Engineer: The target is a TerD domain-containing protein from Nocardia. The site spans a helix, neighboring strands and loops, and the binder is a nanobody.

Target sequence: MDEAGRLPLDRYSVGGAMPTGVAWFGERVRVSETGLSFVTMGLGWDPADRSRWLRGRREIDLNAAALLFAGDALADVVYHEQLSSQDGAVRLLGDSTNGEGDGDNEIITLDLTRIAPAVTTVVLLVTSYTGQTLDEVRNSFCRLVNGETGTEFAHYVLEDPAHGFLVGALDRTETGWAYREIAAAIDAEHPAEAVPHLAAHLH

Starting nanobody: EVQLVESGGGLVQPGRSLTLSCAASGFWFSKAVQGWYRQAPGKQRELVAAIFRKSIYDADSVKGRFTISRDNAKNSIYLQMNSLRPEDTALYYCAAFDFHINALQYWGQGTQVTVSS

Here is the predicted structure of the unmutated complex.
């Protein structure tokens, strides 16, 4: 926390995917958000950088994904090969964005009020389908928006030399859902590659 | 039809080794996350190890002693269990999550491992 000068110690004691030192002295406040009912995750990157490198027409394709867990067991997924959860509560929209001017290239919408009761955690992540590391993609970012208020409560610049990024988790609570920031680089080009690393972040 | 069949459980003395096997059929093995869970009497089920391609997880309680591995040609995963302790006594389940369309979680029936002197 900026005001207290204290960082959560358990982020550095986790034995799985290790957060980089960015969160230690990061320029952003650690995100904590509660009482969530609707969340939108936006993923975007700069098309102009692609034109400089893409004379051979190899495109850069980052993918957003949501992994739905019942305790420590993966129960459902939303990613580029399954655009909707079985309960219909979580949906991936391709290049569509709500504002068109916001720069999002992919959007996941989460109606947390409709998520199946057995699901206790939803993990949000980004992977590089085309195999670039995130630091090779100019101006890439991921953001989280409260769908009820329109307020962006988290924003992450995707600049780690890794193929994936664990954004954070939405945890079911007695009164709704809460966001828990993870913000950790992970070597995953496909969401399934991330799953073994997620065990350290599940309750 | 998807089937996961565990084998290799049994009664062993502390400090010994055991290899569990799980043969899988009826799904796309290359797109499945696979793992071993265990449930000791009176305890909640816990994930012991998981694998997808080169990504591997081992729980802290078994790190350095248990090794998960996969053989795509045999559609099988294994759990090599070394330096067994009485607290490793549990029913061990093979599990798989197939990322194919309509992704589903599958469980085997379990194989008992009992470690006692």
């Amino acid at each position: 926390m900026d005001e207290a000068g204290r960082l959560p110690l358990d982020r550095y004691s986790v034995g799985g995917a290790m957060p980089t030192g960015v969160a230690w002295f990061g320029e952003r406040v650690r995100v904590s958000e509660t009482g969530l009912s609707f969340v939108t995750m936006g993923l975007g990157w700069d098309p102009a950088d692609r034109s400089r490198w893409l004379r051979g027409r190899r495109e850069i394709d980052l993918n957003a994904a949501a992994l739905l867990f019942a305790g420590d067991a993966l129960a459902d997924v939303v990613y580029h090969e399954q655009l909707s959860s079985q309960d219909g509560a979580v949906r991936l929209l391709g290049d569509s964005t709500n504002g068109e001017g916001d720069g999002d290239n992919e959007i996941i919408t989460l109606d947390l009020t409709r998520i199946a009761p057995a699901v206790t955690t939803v993990v949000l992540l980004v992977t590089s389908y085309t195999g670039q590391t995130l630091d090779e993609v100019r101006n890439s970012f991921c953001r989280l928006v409260n769908g009820e208020t329109g307020t962006e409560f988290a924003h992450y610049v995707l600049e780690d030399p890794a193929h994936g990024f664990l954004v954070g988790a939405l945890d079911r609570t007695e009164t709704g859902w809460a966001y828990r920031e993870i913000a950790a680089a992970i070597d995953a080009e496909h969401p399934a590659e991330a799953v073994p690393h997620l065990a350290a972040h599940l309750h | 039809e998807v089937q996961l069949v565990e084998s290799g459980g049994g009664l062993v003395q502390p400090g010994r080794s055991l290899t569990l096997s799980c043969a899988a059929s009826g799904f796309w093995f290359s797109k499945a996350v696979q793992g071993w869970y265990r449930q000791a009497p009176g305890k909640q089920r816990e994930l012991v190890a998981a694998i997808f391609r080169k990504s591997i997880y081992d729980a802290d309680s078994v790190k350095g002693r248990f090794t998960i591995s996969r053989d795509n040609a045999k559609n099988s995963i294994y759990l090599q269990m070394n330096s067994l302790r009485p607290e490793d006594t549990a029913l061990y389940y093979c599990a798989a999550f197939d990322f194919h369309i309509n992704a589903l979680q599958y469980w085997g029936q379990g194989t008992q491992v009992t470690v006692s002197s």

How do they meet?

Analyst: The nanobody covers the target's strand residues Ala73 to Val77, its helix from Pro191 to Ala200, and loop residues including Asp72, Tyr79 and Gln82. Numbering is sequential along each chain, not by an antibody scheme. All structures and outcomes here are computed, not measured.

Engineer: Round one is V33T+F52I. What happens?

Analyst: The binder's Val33, in CDR1, rests against target Ala192 and Val195, and its Phe52, in CDR2, against target Ala192 and Glu193. The pair is strongly disfavored by the calculation, and no reliable complex emerges. Added polarity or the lost ring could spoil the fit to the helix, but their effects cannot be separated.

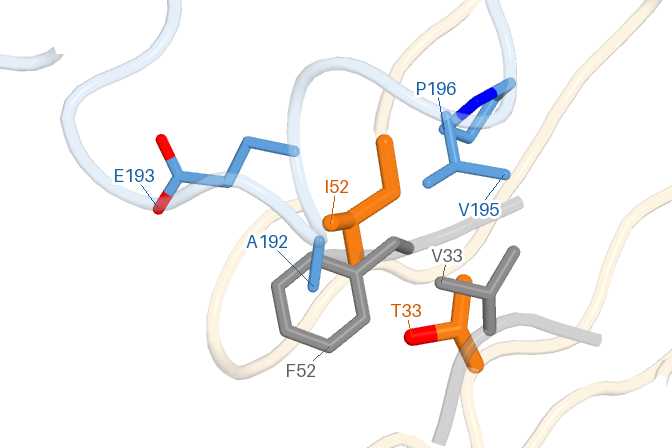
V33T+F52I near target Ala192, Glu193 and Val195, with old side chains gray, new ones orange and target residues blue. Throughout, dashed lines are the polar contacts of just the one model drawn; a bond that most other predictions lack is treated as absent in the text.

Engineer: What about V33T+F52Y, at the same helix contacts?

Analyst: This too is far less likely to bind than the start, by the model, and its placement is uncertain. Suspicion falls on the shared Thr33, which would put a hydroxyl against nonpolar side chains, though it is never tried alone.

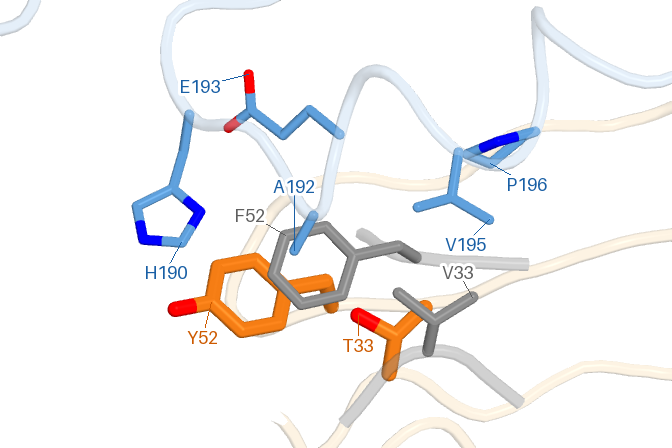
V33T+F52Y near target Ala192, Glu193, Val195 and Pro196.

Engineer: And S55P, in CDR2?

Analyst: Binder Ser55 hydrogen-bonds to the backbone of target Glu193 and lies against that residue and Pro196. The mutation is predicted to be highly deleterious, leaving no dependable pose. Proline cannot donate a hydrogen bond and restricts the backbone, either of which may explain it.

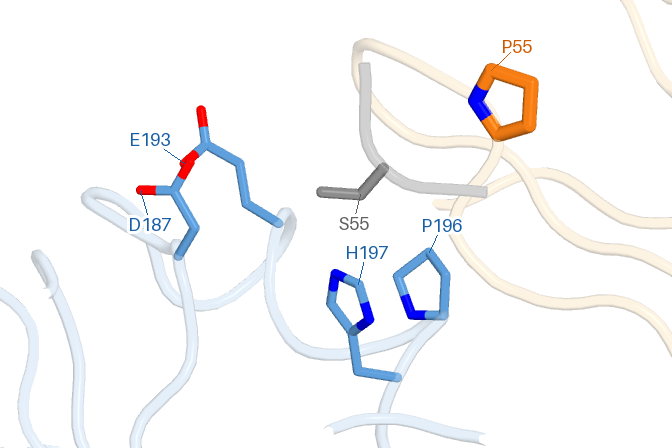
S55P laid onto the earlier design's pose, near target Glu193, Pro196 and His197.

Engineer: How does H100S fare?

Analyst: His100, in the binder's CDR3, has no consistent contact with the target. Serine is favored by the calculation, making this the best design so far. It has no consistent contact either, so the interface does not explain the gain. A smaller residue might suit the loop's shape.

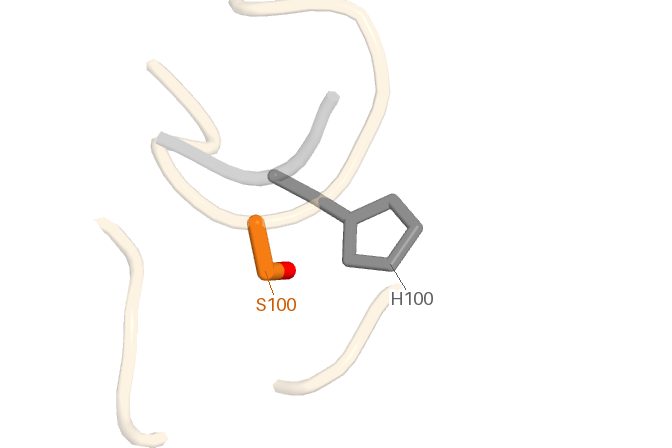
H100S, with no target residue close enough to be drawn.

Engineer: With Ser100 carried forward, what does I51W do?

Analyst: Ile51, in the binder's CDR2, only grazes target Pro196. By the model, tryptophan makes binding much less likely, and no trustworthy arrangement results. This position usually faces a nanobody's core, so the bulky ring may displace the neighbors that meet the helix.

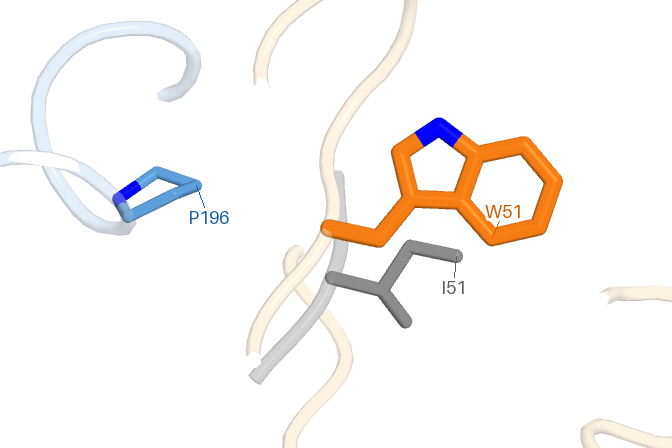
I51W near target Pro196.

Engineer: V33Y changes the binder valine that sits against target Ala192 and Val195. What is the result?

Analyst: The calculation strongly disfavors it and cannot place the binder with confidence. Tyrosine is probably too large for the space. Together with the threonine variants, this suggests a preference for a small, nonpolar side chain.

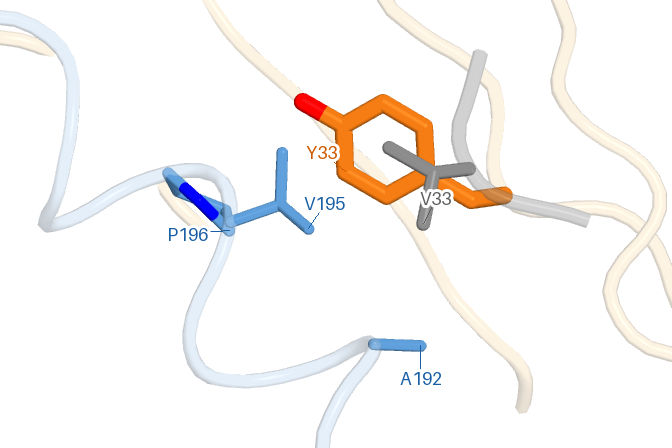
V33Y near target Ala192, Val195 and Pro196.

Engineer: And L104R, in CDR3?

Analyst: Binder Leu104 just brushes target Gln86. Arginine is predicted to be beneficial and joins Ser100 in the best design so far. It makes only glancing contact with target Ala75 and Gln86, with no salt bridge to explain the gain. A charged side chain may simply suit the interface's edge better than a greasy one.

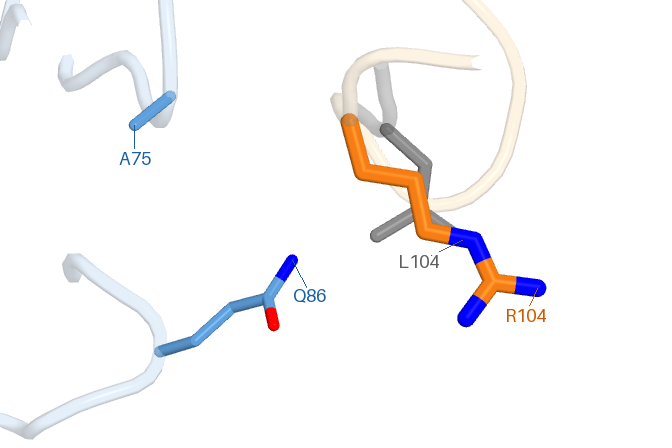
L104R near target Ala75 and Gln86.

Engineer: What does F97L do in the same loop?

Analyst: Binder Phe97 lies across the target strand, over Leu74, Ala75, Asp76 and Val77. The leucine variant is far less likely to bind, by the model, and has no reliable pose. Leucine is still hydrophobic, but probably cannot cover the strand as a broad, flat ring does.

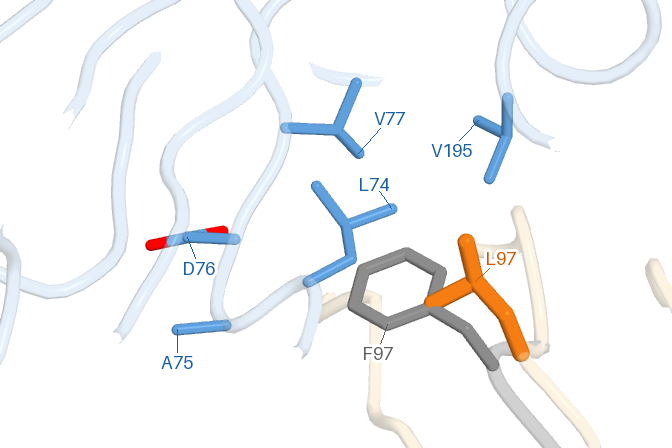
F97L near target Leu74, Ala75, Asp76 and Val77.

Engineer: How about F99Y?

Analyst: Binder Phe99 nestles among target Leu67, Leu74, Val77, Tyr79, His190, Pro191, Ala192 and Val195, and its backbone hydrogen-bonds to Tyr79. Tyrosine is heavily disfavored by the calculation, with no convincing complex. This largely nonpolar pocket between strands and helix likely lacks room or a partner for the hydroxyl.

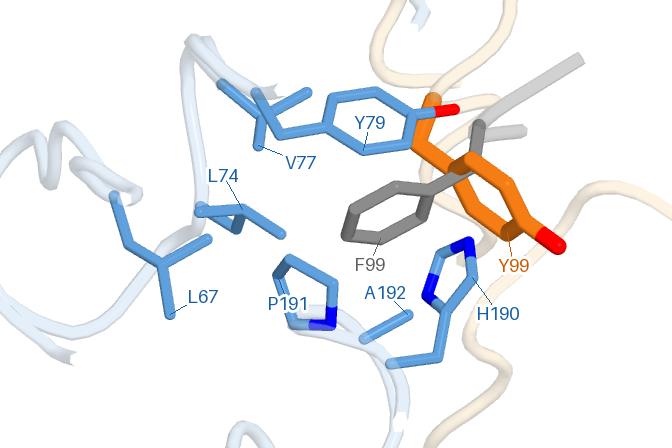
F99Y among target Leu67, Leu74, Val77, Tyr79 and Pro191.

Engineer: The next round is W28T+I101G. How does it compare?

Analyst: Neither the binder's Trp28, in CDR1, nor its Ile101, in CDR3, touches the target consistently. The double mutant is more likely to bind, by the model, and becomes the best design so far.

Thr28 still makes no lasting contact, while Gly101 skims target Glu81 and Gln82. The backbone of binder Ala103 regains a hydrogen bond to target Gln82 seen in the start, and binder Gln105 gains one to the backbone of target Leu74. The backbone of binder Asn102 loses one to target Gln86. Glycine may let CDR3 settle differently, but neither mutation can be credited alone.

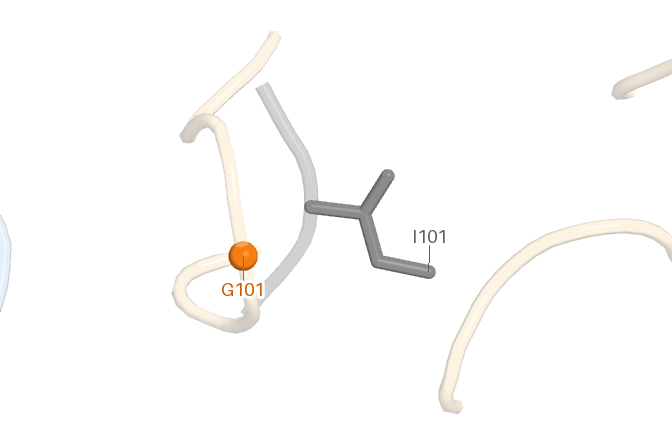
I101G, with no target residue close enough to be drawn.

Engineer: With both carried forward, what about F99M?

Analyst: Binder Phe99 occupies the same pocket, here without touching target Leu67. Methionine is predicted to be strongly deleterious. It keeps the backbone bond and contacts with target Val77, Tyr79 and Ala192, but loses Leu74, His190, Pro191 and Val195. Binder Gln105 also loses its bond to target Leu74, while binder Lys31 gains a salt bridge to target Glu81. The slimmer chain seems to underfill the pocket.

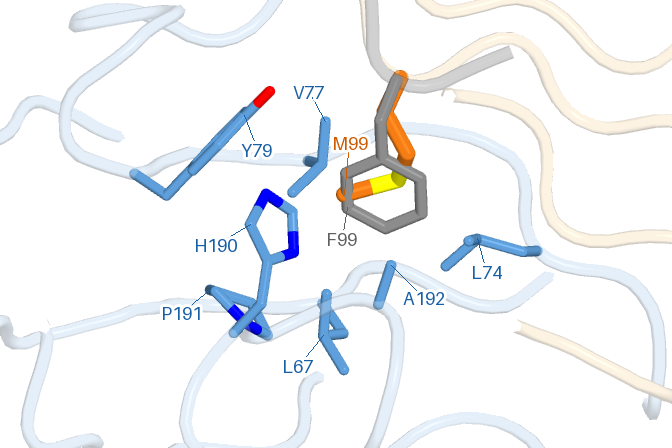
F99M among target Leu74, Val77, Tyr79, Pro191 and Ala192.

Engineer: And F97M, replacing the ring that spans target Leu74 to Val77?

Analyst: The calculation disfavors it by a wide margin. Methionine reaches target Leu74 and Ala75 but no longer Asp76 or Val77. As with leucine, hydrophobicity without the ring's breadth appears insufficient.

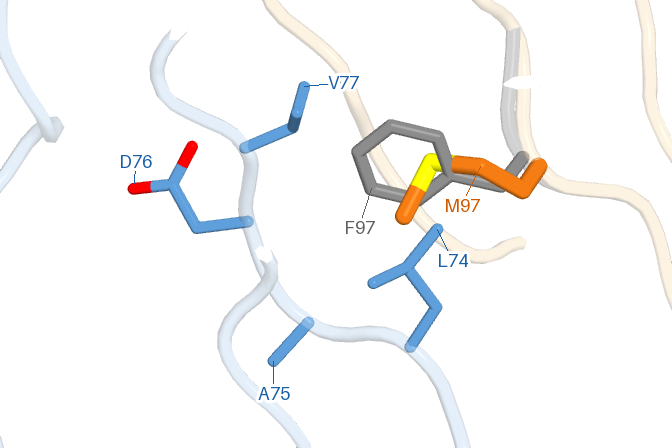
F97M near target Leu74, Ala75, Asp76 and Val77.

Engineer: What happens with Y57I+F97L?

Analyst: Binder Tyr57, in CDR2, leans on target Pro196 and Ala199, while binder Phe97 covers the strand. By the model, this variant is much less likely to bind, and its position is unresolved. F97L is already strongly disfavored alone, so this says little about Y57I.

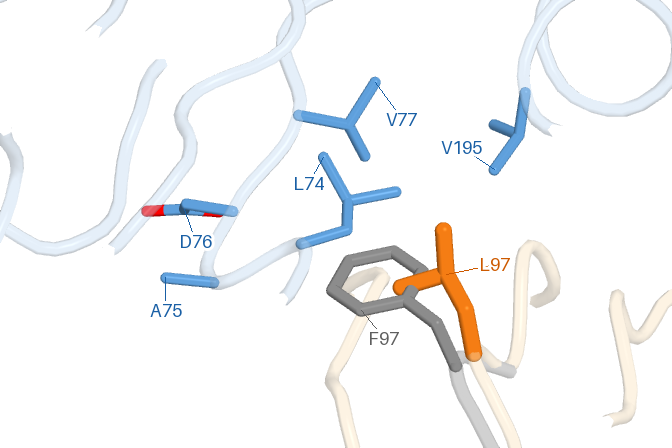
F97L near target Leu74 to Val77 and Val195.

Engineer: And N102T, in CDR3?

Analyst: The side chain of binder Asn102 hydrogen-bonds to target Gln86. Threonine is predicted to be neutral and is not carried forward. It touches target Gln82 and Gln86 only lightly, and the hydrogen bonds from binder Ala103 and Gln105 also disappear. These peripheral bonds may therefore contribute little.

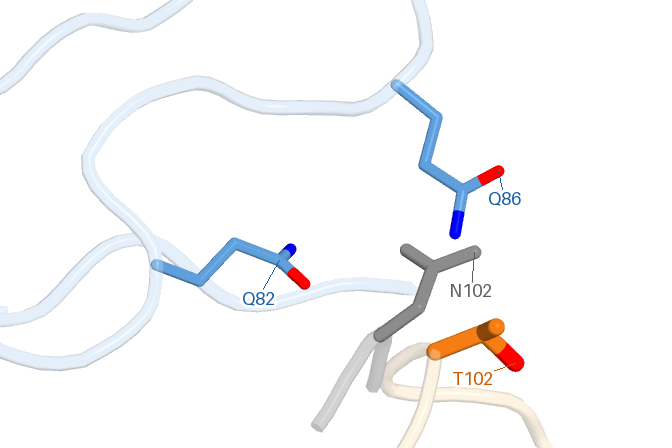
N102T near target Gln82 and Gln86.

Engineer: What does F52Y do alone?

Analyst: In the best design so far, binder Phe52 meets target Ala192, Glu193 and Pro196. The calculation rates tyrosine about the same, so phenylalanine stays. Tyrosine keeps those contacts, apparently with room for its hydroxyl. That points to V33T as the liability in round two, although the surrounding design differs.

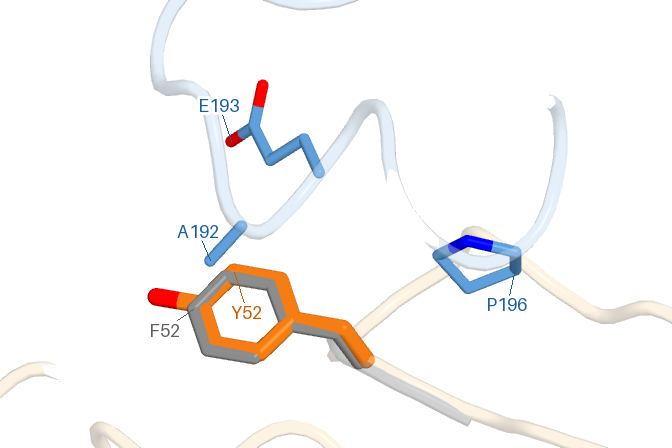
F52Y near target Ala192, Glu193 and Pro196.

Engineer: Which design ranks highest overall?

Analyst: The one with W28T+H100S+I101G+L104R, which by the model is far more likely to bind than the start and has a confidently predicted interface.

Its sequence: EVQLVESGGGLVQPGRSLTLSCAASGFTFSKAVQGWYRQAPGKQRELVAAIFRKSIYDADSVKGRFTISRDNAKNSIYLQMNSLRPEDTALYYCAAFDFSGNARQYWGQGTQVTVSS

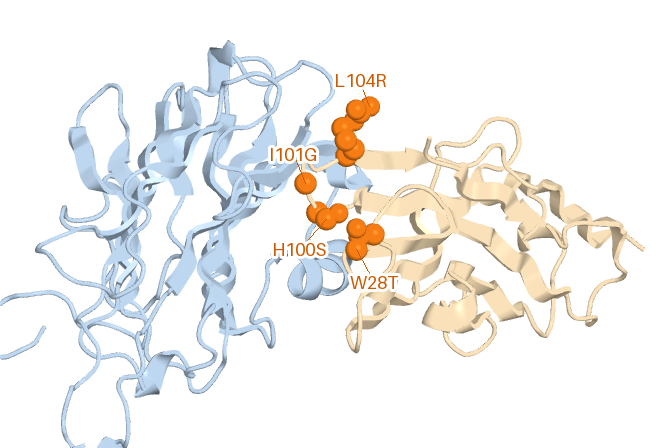
The whole final complex, with the target pale blue, the binder pale orange and side chains that differ from the start as orange spheres.

Engineer: So what does this target want from a binder?

Analyst: The predictions favor phenylalanine at binder positions 97 and 99, one covering the strand and the other filling the nonpolar pocket. Against the helix, they favor a small, nonpolar Val33 and accept either phenylalanine or tyrosine at 52, with Ser55 bonding to the target backbone.

In the modelled complex, binder Arg45 and Arg53 form salt bridges with target Asp72 and Glu193 respectively. Binder Tyr37 and the Leu47 backbone also hydrogen-bond to target Asp72, and binder Tyr57 rests on the helix, though no round isolates these roles.

The calculation argues against leucine or methionine at binder position 97, tyrosine or methionine at 99, large rings at 33 or 51, proline at 55 and probably threonine at 33. It favors keeping the central contacts intact, with smaller or more polar residues at positions that hardly meet the target: Ser100, Arg104, and Thr28 together with Gly101.